Interviewer: The starting design is a 77-residue minibinder against a methylated-DNA-[protein]-cysteine S-methyltransferase DNA binding domain-containing protein.

Target: MVTDTFDTHVAAVLGRLEPGEVVTYGEVAQEAGYPGAARAVGRLLATSDGEFPWWRVVTAQGRLVPGHEVEHARRLRAEGVEVANGKVAFRRARK

Starting binder: PPLTFFQRGIADDFLRELKEEIPGATLAQARRALARFLIEIFGDGGEEDTDEAPQDRAAFEAFWRDFRDEIEEALRQ

Backbone model:
């Protein structure tokens, strides 16, 4: 039987994010124990019903989710994160 | 199954870029373009088609499967 431990581990990483924290898809994948699986993290977020704090995850270049940049920026700004030119201008690193 | 709201935005953005960058793309070209696009929007600057993580390859195949019908329709226009 296949046990879906990837989703469980990624969900745990996402669940530890706090307002104002911003991480990359690759950082989530690495912390979950799956280095190199950034696209799989992206797909998990894309196919969920928004139960994860998806706006706290960006590309390594700070880019926002394509097609949702306005909503993404709005949520980040509400948490005190600066967004300029469709990108996170400065992100707080996790400890 | 229909695309989620989230997937819809990704697909629309991809199709806009595909038509702009590769007018008249074949299905094979569109598939390669999707692979590059997904690396660009989710990856940490990794190489195209050099992803060896099984979960990431499976994710690409799922994106392709989910978007394929709309991509094929867009290529016919």
């Amino acid at each position: 039987m296949v046990t879906d431990t990837f989703d469980t581990h990624v969900a745990a990483v996402l669940g530890r994010l706090e307002p104002g924290e911003v991480v990359t898809y690759g950082e989530v994948a690495q912390e979950a124990g799956y280095p190199g699986a950034a696209r799989a993290v992206g797909r998990l977020l894309a196919t969920s019903d928004g139960e994860f704090p998806w706006w706290r995850v960006v590309t390594a270049q700070g880019r926002l989710v394509p097609g949702h940049e306005v909503e993404h920026a709005r949520r980040l700004r509400a948490e005190g994160v600066e967004v300029a030119n469709g990108k996170v201008a400065f992100r707080r690193a996790r400890k | 199954p229909p695309l989620t709201f989230f997937q819809r935005g990704i697909a629309d953005d991809f199709l806009r870029e595909l038509k702009e960058e590769i007018p008249g793309a074949t299905l094979a070209q569109a598939r390669r373009a999707l692979a590059r696009f997904l690396i660009e929007i989710f990856g940490d600057g990794g190489e195209e088609d050099t992803d060896e993580a099984p979960q990431d390859r499976a994710a690409f195949e799922a994106f392709w499967r989910d978007f394929r019908d709309e991509i094929e329709e867009a290529l016919r226009q």

How does the binder sit?

Designer: Every structure and binding outcome here is computed rather than measured. The binder's first helix lies against the target's Ala46, Trp54 and the loop from Val65 to His68. Its second helix meets target Tyr25, Arg39, Arg63 and Pro66, and its third follows the target helix bearing Arg39 and Arg43.

Interviewer: Binder Phe6 rests on target Ala46, Trp54 and Val65, while binder Glu40 forms a salt bridge with target Arg63. Does F6W with E40Y weaken binding?

Designer: Yes, predicted binding is far weaker, and the mutant cannot be placed reliably on the target. Either substitution could be responsible. The starting design remains the incumbent, our best so far.

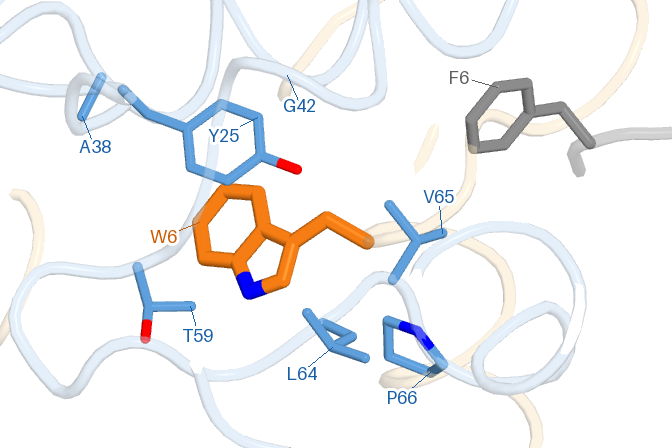
F6W laid onto the earlier pose, with the old side chain gray, the new one orange, and target residues including Val65 and Pro66 blue. Dashes in these pictures mark polar contacts in a single prediction; the text goes by what most predictions agree on, which may be fewer bonds.

Interviewer: Binder Ile41 touches target Pro66. Is it correct to say that I41N outperforms the incumbent?

Designer: Correct, by a large predicted margin, and it becomes the incumbent. Asn41 keeps the Pro66 contact and adds a hydrogen bond to target Arg63, which a hydrocarbon side chain cannot make. That bond probably helps, though the first helix also trades some contacts near target Ala46 for others at Val65 and Gly67.

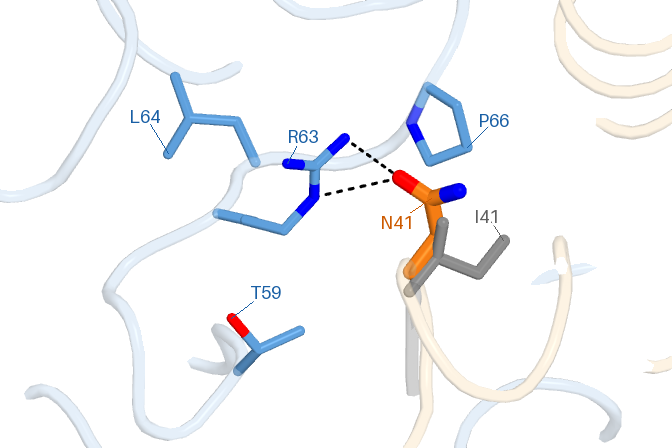
I41N beside target Arg63 and Pro66.

Interviewer: Binder Phe42 nestles among target Tyr25, Arg39, Gly42 and Pro66. Does the F42W mutant still hold on as well?

Designer: No, it is predicted to hold on far less well, and no dependable pose emerges. I suspect the space suits a phenyl ring and cannot take the larger indole.

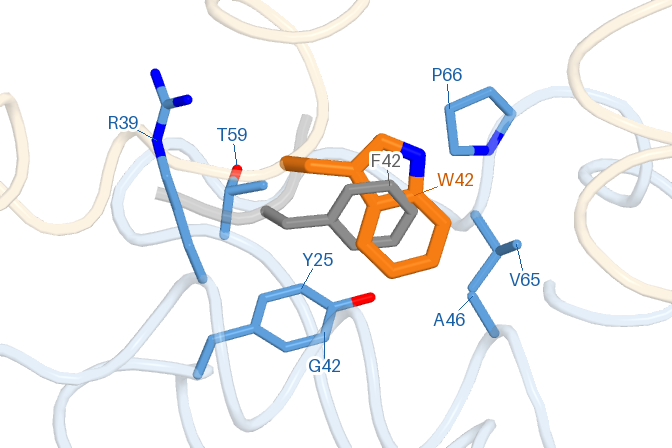
F42W among target Tyr25, Arg39, Gly42 and Pro66.

Interviewer: Binder Asn41 links target Arg63 and Pro66. Hypothetically, would N41Q make binding worse or better?

Designer: Far worse, as modelled. Gln41 still touches Pro66 but loses the hydrogen bond, and the first helix reverts to its earlier contacts. Both residues are amides, so the extra methylene probably puts the bonding group out of position.

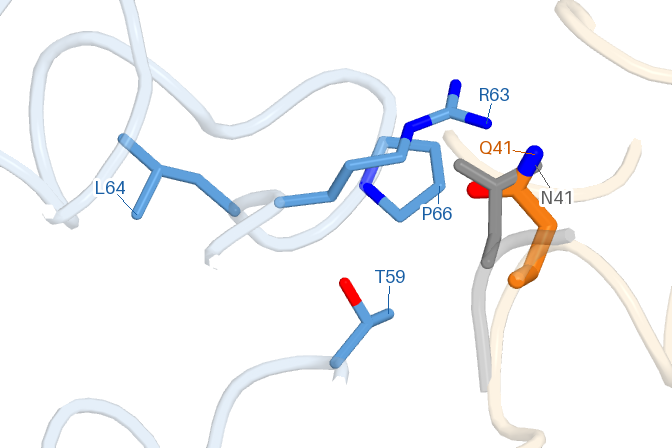
N41Q near target Arg63 and Pro66.

Interviewer: Binder Phe37 leans on target Pro66, and binder Glu40 now has a backbone hydrogen bond with target Arg63. Does F37R with E40M weaken binding?

Designer: Yes, severely in the prediction, which leaves the pose uncertain. Replacing an aromatic ring against proline with a charged group may be costly, but the two effects cannot be separated.

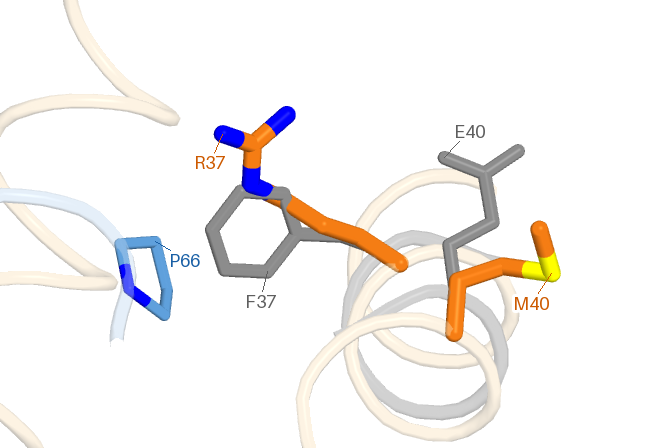
F37R and E40M laid onto the earlier pose, with target Pro66.

Interviewer: Binder Asp56 hydrogen-bonds to the backbone of target Ala38, Arg39 and Ala40, and pairs with Arg39's charge. Is it correct to say that D56G outperforms the incumbent?

Designer: Incorrect; predicted performance is on par, so Asp56 stays. Gly56 only grazes Arg39 and Ala40, while binder Ala59 picks up contact with Arg39. The contacts don't explain why losing those bonds costs so little.

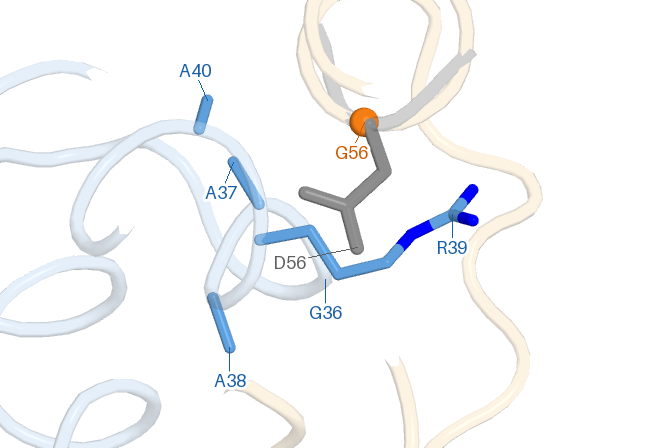
D56G beside the target stretch from Gly36 to Ala40.

Interviewer: Binder Asp13 touches target Pro66 and Gly67, close to Glu69. Does the D13S mutant hold on as well as before?

Designer: Yes, and even better by prediction, so D13S is carried forward. Ser13 keeps the Pro66 contact. The likely benefit is that a small neutral side chain ends the repulsion from Glu69.

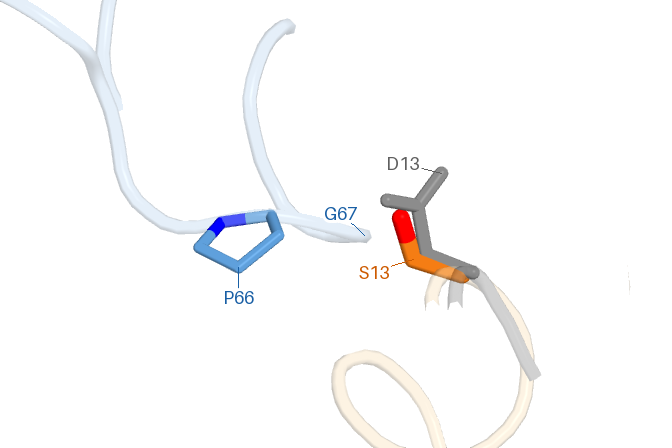
D13S with target Pro66 and Gly67.

Interviewer: Binder Ile39 lies against target Arg39. Would I39W make binding worse or better?

Designer: Worse, as computed. Trp39 still meets Arg39, and binder Ile10 and Ala53 even gain contacts, so the contacts offer no clear cause. The bulkier ring may simply fit awkwardly.

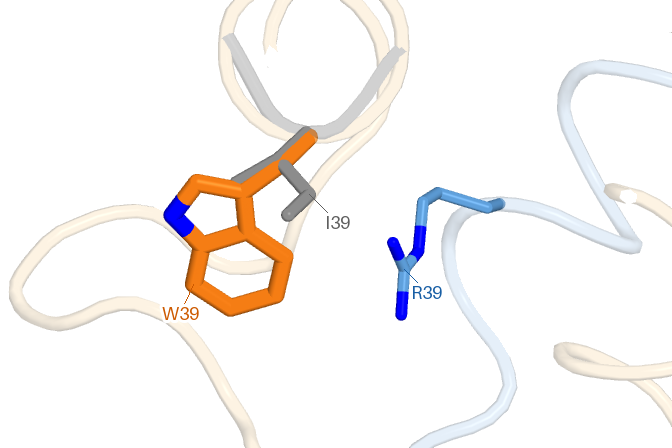
I39W next to target Arg39.

Interviewer: Binder Phe6 now contacts target Leu45, Ala46, Trp54, Val65 and His68, and binder Ala53 touches target Ala37. Does F6M with A53S weaken binding?

Designer: No, it strengthens predicted binding, and this mutant becomes the incumbent. Met6 keeps those partners except Leu45, and Ser53 hydrogen-bonds to the backbone of target Gly36. Binder Thr4, Phe5 and Gln7 also regain contacts. Flexible methionine may seat the first helix better, or the new bond may help; neither substitution can take sole credit.

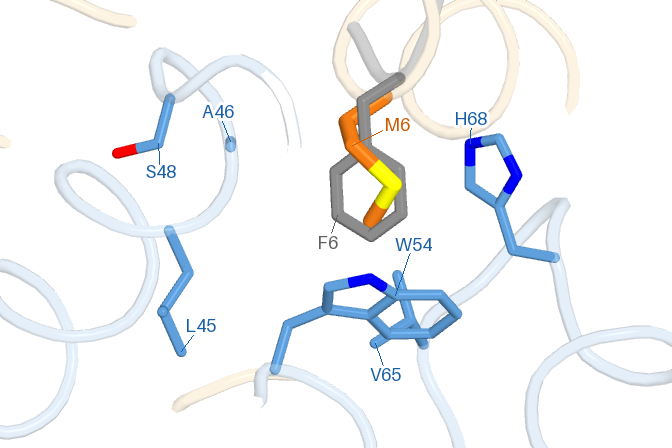
F6M among target Ala46, Trp54, Val65 and His68.

Interviewer: Binder Gly43, in a loop, just brushes target Ala38, Arg39 and Thr59. Is it correct to say that G43K outperforms the incumbent?

Designer: Incorrect; it is predicted to underperform. Lys43 makes only glancing contact with target Ala38 and Gln61, and binder Leu38 comes off Arg39. The loop may need glycine's backbone freedom, or a positive charge may be unwelcome near that arginine.

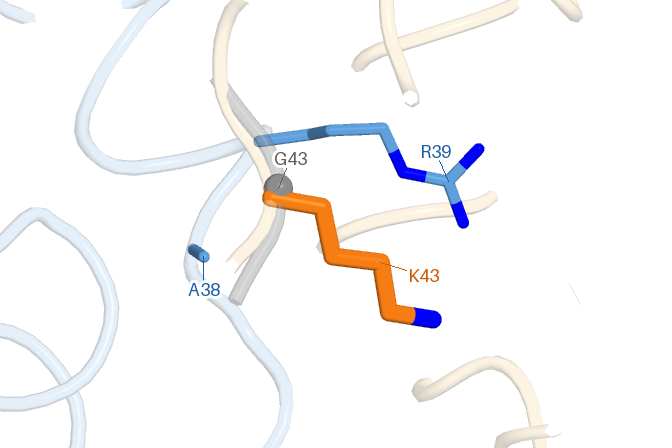
G43K near target Ala38 and Arg39.

Interviewer: Back at binder Ile39, against target Arg39, does the I39V mutant still hold on as well?

Designer: Yes, just as well in the prediction, and the incumbent keeps Ile39. Valine preserves the Arg39 contact. A compact branched side chain seems sufficient here, whereas tryptophan was perhaps too large.

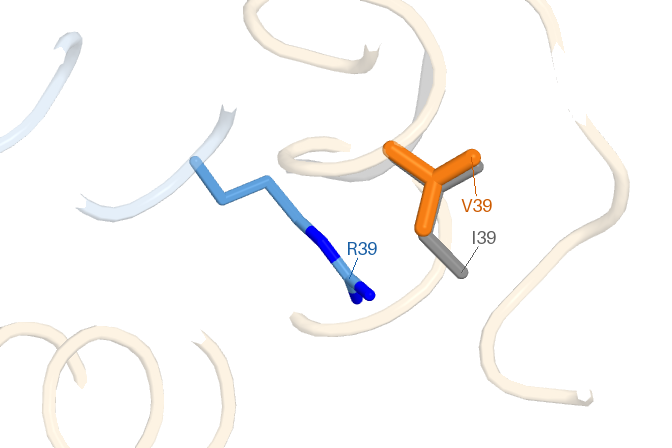
I39V next to target Arg39.

Interviewer: Binder Phe63 rests on target Arg43 and Ala46. Hypothetically, would F63Q make binding worse or better?

Designer: Neither, as modelled, so it isn't kept. Gln63 retains Arg43 but not Ala46, and binder Leu38 and Asp56 each shed a contact. The aromatic ring appears dispensable.

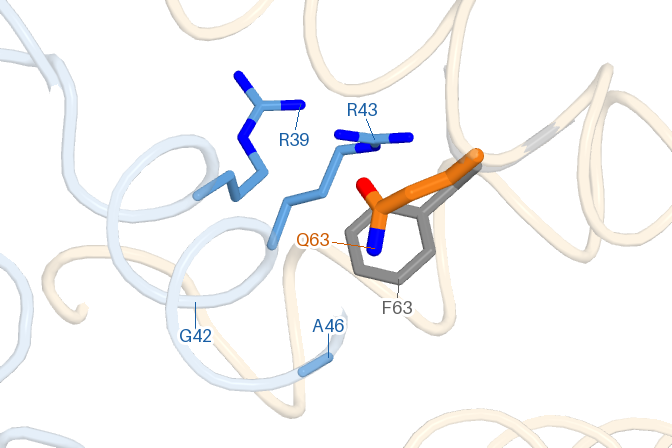
F63Q with target Arg43 and Ala46.

Interviewer: Binder Asp56 still has its hydrogen bonds to the target backbone and its salt bridge with target Arg39. Does D56R weaken binding?

Designer: Yes, it is expected to. Arg56 loses those bonds and sets a positive charge beside Arg39. Binder Glu52 also loses its salt bridge to Arg39, and binder Ser53 its bond to target Gly36. Since glycine was tolerated, the added charge or bulk probably matters more than the missing aspartate.

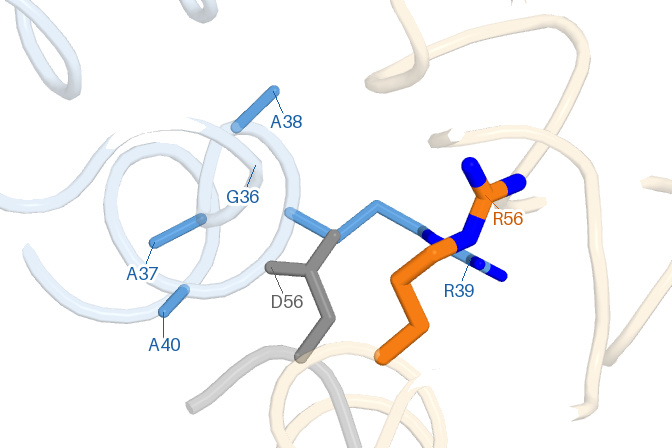
D56R beside the target stretch from Gly36 to Ala40.

Interviewer: Binder Gln7 touches target Ala46 and Thr47. Is it correct to say that Q7E outperforms the incumbent?

Designer: Incorrect; the two are predicted to be level, and Gln7 stays. Glu7 keeps Ala46, gives up Thr47 and forms a salt bridge with target Arg43. The cost of drawing charged groups out of water may offset that attraction.

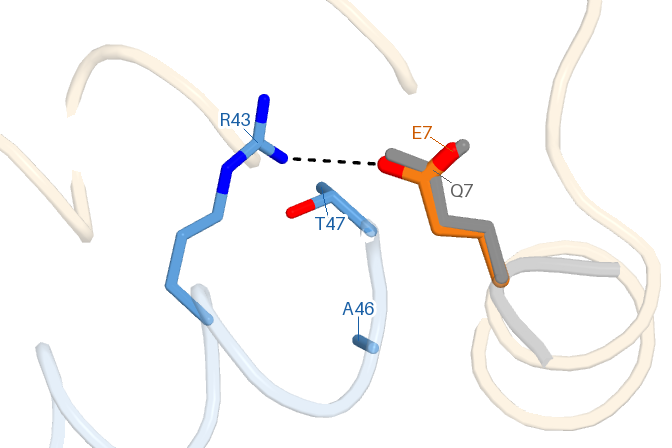
Q7E with target Arg43, Ala46 and Thr47.

Interviewer: Binder Phe42 sits among target Tyr25, Arg39, Gly42 and Pro66, and binder Gln55 meets the target's Phe6, Tyr34 and Ala37. With F42H and Q55W, does the mutant hold on as well?

Designer: No, its predicted hold is far weaker, and the binder shifts. His42 only skims target Thr59, Arg63 and Pro66, Trp55 lands on target Ala46, and the binder's N-terminal end moves to target Ser48 and Asp49. Given F42W, losing the phenyl ring is a plausible cause, but Q55W could contribute.

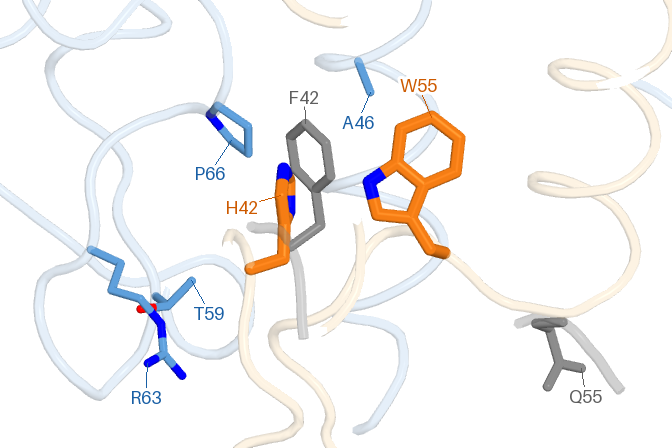
F42H and Q55W, with the old binder laid onto the new pose, near target Ala46, Thr59, Arg63 and Pro66.

Interviewer: Binder Gln7 lies on target Ala46 and Thr47, and binder Gln55 on target Phe6, Tyr34 and Ala37. Would Q7M with Q55E make binding worse or better?

Designer: Neither, by prediction, so the incumbent stands. Both new side chains keep the same partners, while binder Phe63 leaves Ala46. These positions seem tolerant, although opposing effects could be cancelling.

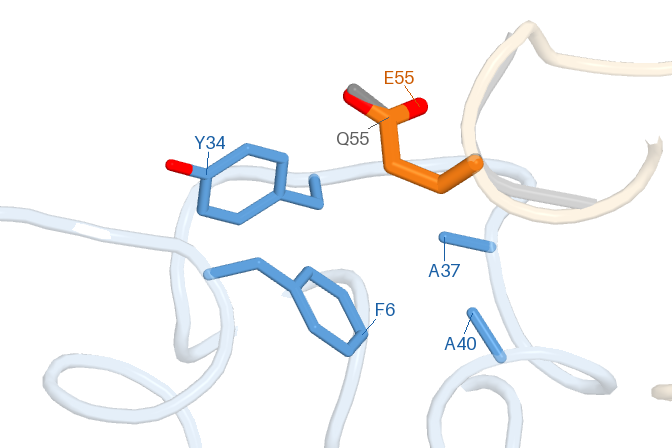
Q55E with target Phe6, Tyr34 and Ala37.

Interviewer: In the incumbent, binder Glu40 hardly reaches target Thr59 and Arg63. Does E40Y alone weaken binding?

Designer: No, predicted binding looks unaffected, and Glu40 stays. Tyr40 lies against Arg63 and makes a backbone hydrogen bond with it, while binder Leu38 loses touch with target Arg39. This points to F6W as the trouble in the earlier pair, though the surrounding binder has changed since then.

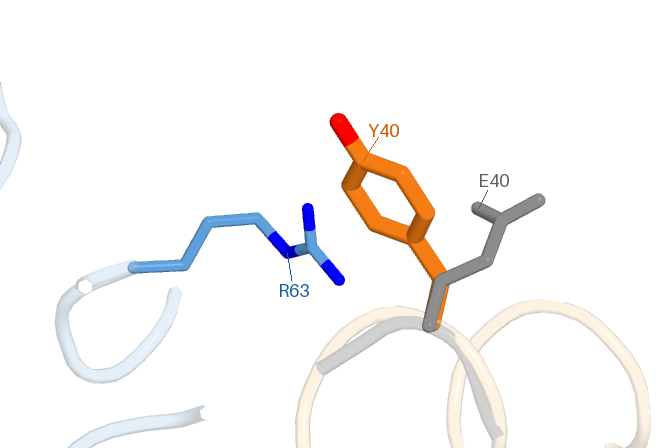
E40Y beside target Arg63.

Interviewer: Which design comes out best overall?

Designer: The one carrying F6M, D13S, I41N and A53S. It is predicted to bind far better than the start, with a confidently modelled interface.

Its sequence: PPLTFMQRGIADSFLRELKEEIPGATLAQARRALARFLIENFGDGGEEDTDESPQDRAAFEAFWRDFRDEIEEALRQ

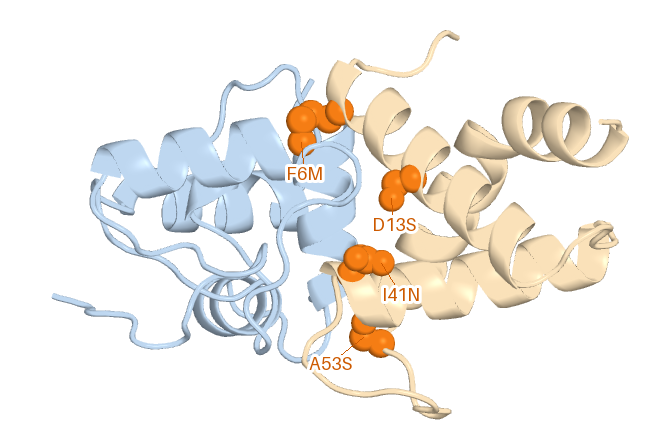
The whole final complex, with the target pale blue, the binder pale orange, and side chains that differ from the start as orange spheres.

Interviewer: So what does this target want from a binder?

Designer: The predictions favor a close fit on the binder's second helix. Position 41 does best with asparagine, which reaches target Arg63 while resting on Pro66; isoleucine and glutamine fare far worse. Position 42 favors phenylalanine against target Tyr25, Arg39, Gly42 and Pro66. Keeping binder Phe37 on Pro66 also looks prudent, though it changes only in a pair.

On the first helix, they favor a hydrophobic residue at position 6 against target Ala46, Trp54 and Val65, and a small neutral one at 13, near target Glu69. Binder Met6 and the hydrogen-bonding Ser53 are supported only as a combination.

Near target Arg39, they disfavor long, positively charged side chains at binder positions 43 and 56. Aspartate at 56 makes attractive bonds, yet glycine does about as well. They also argue against tryptophan at 39, at 42 and probably at 6. Binder positions 7, 40 and 63 allow more latitude, and an added contact there need not improve predicted binding.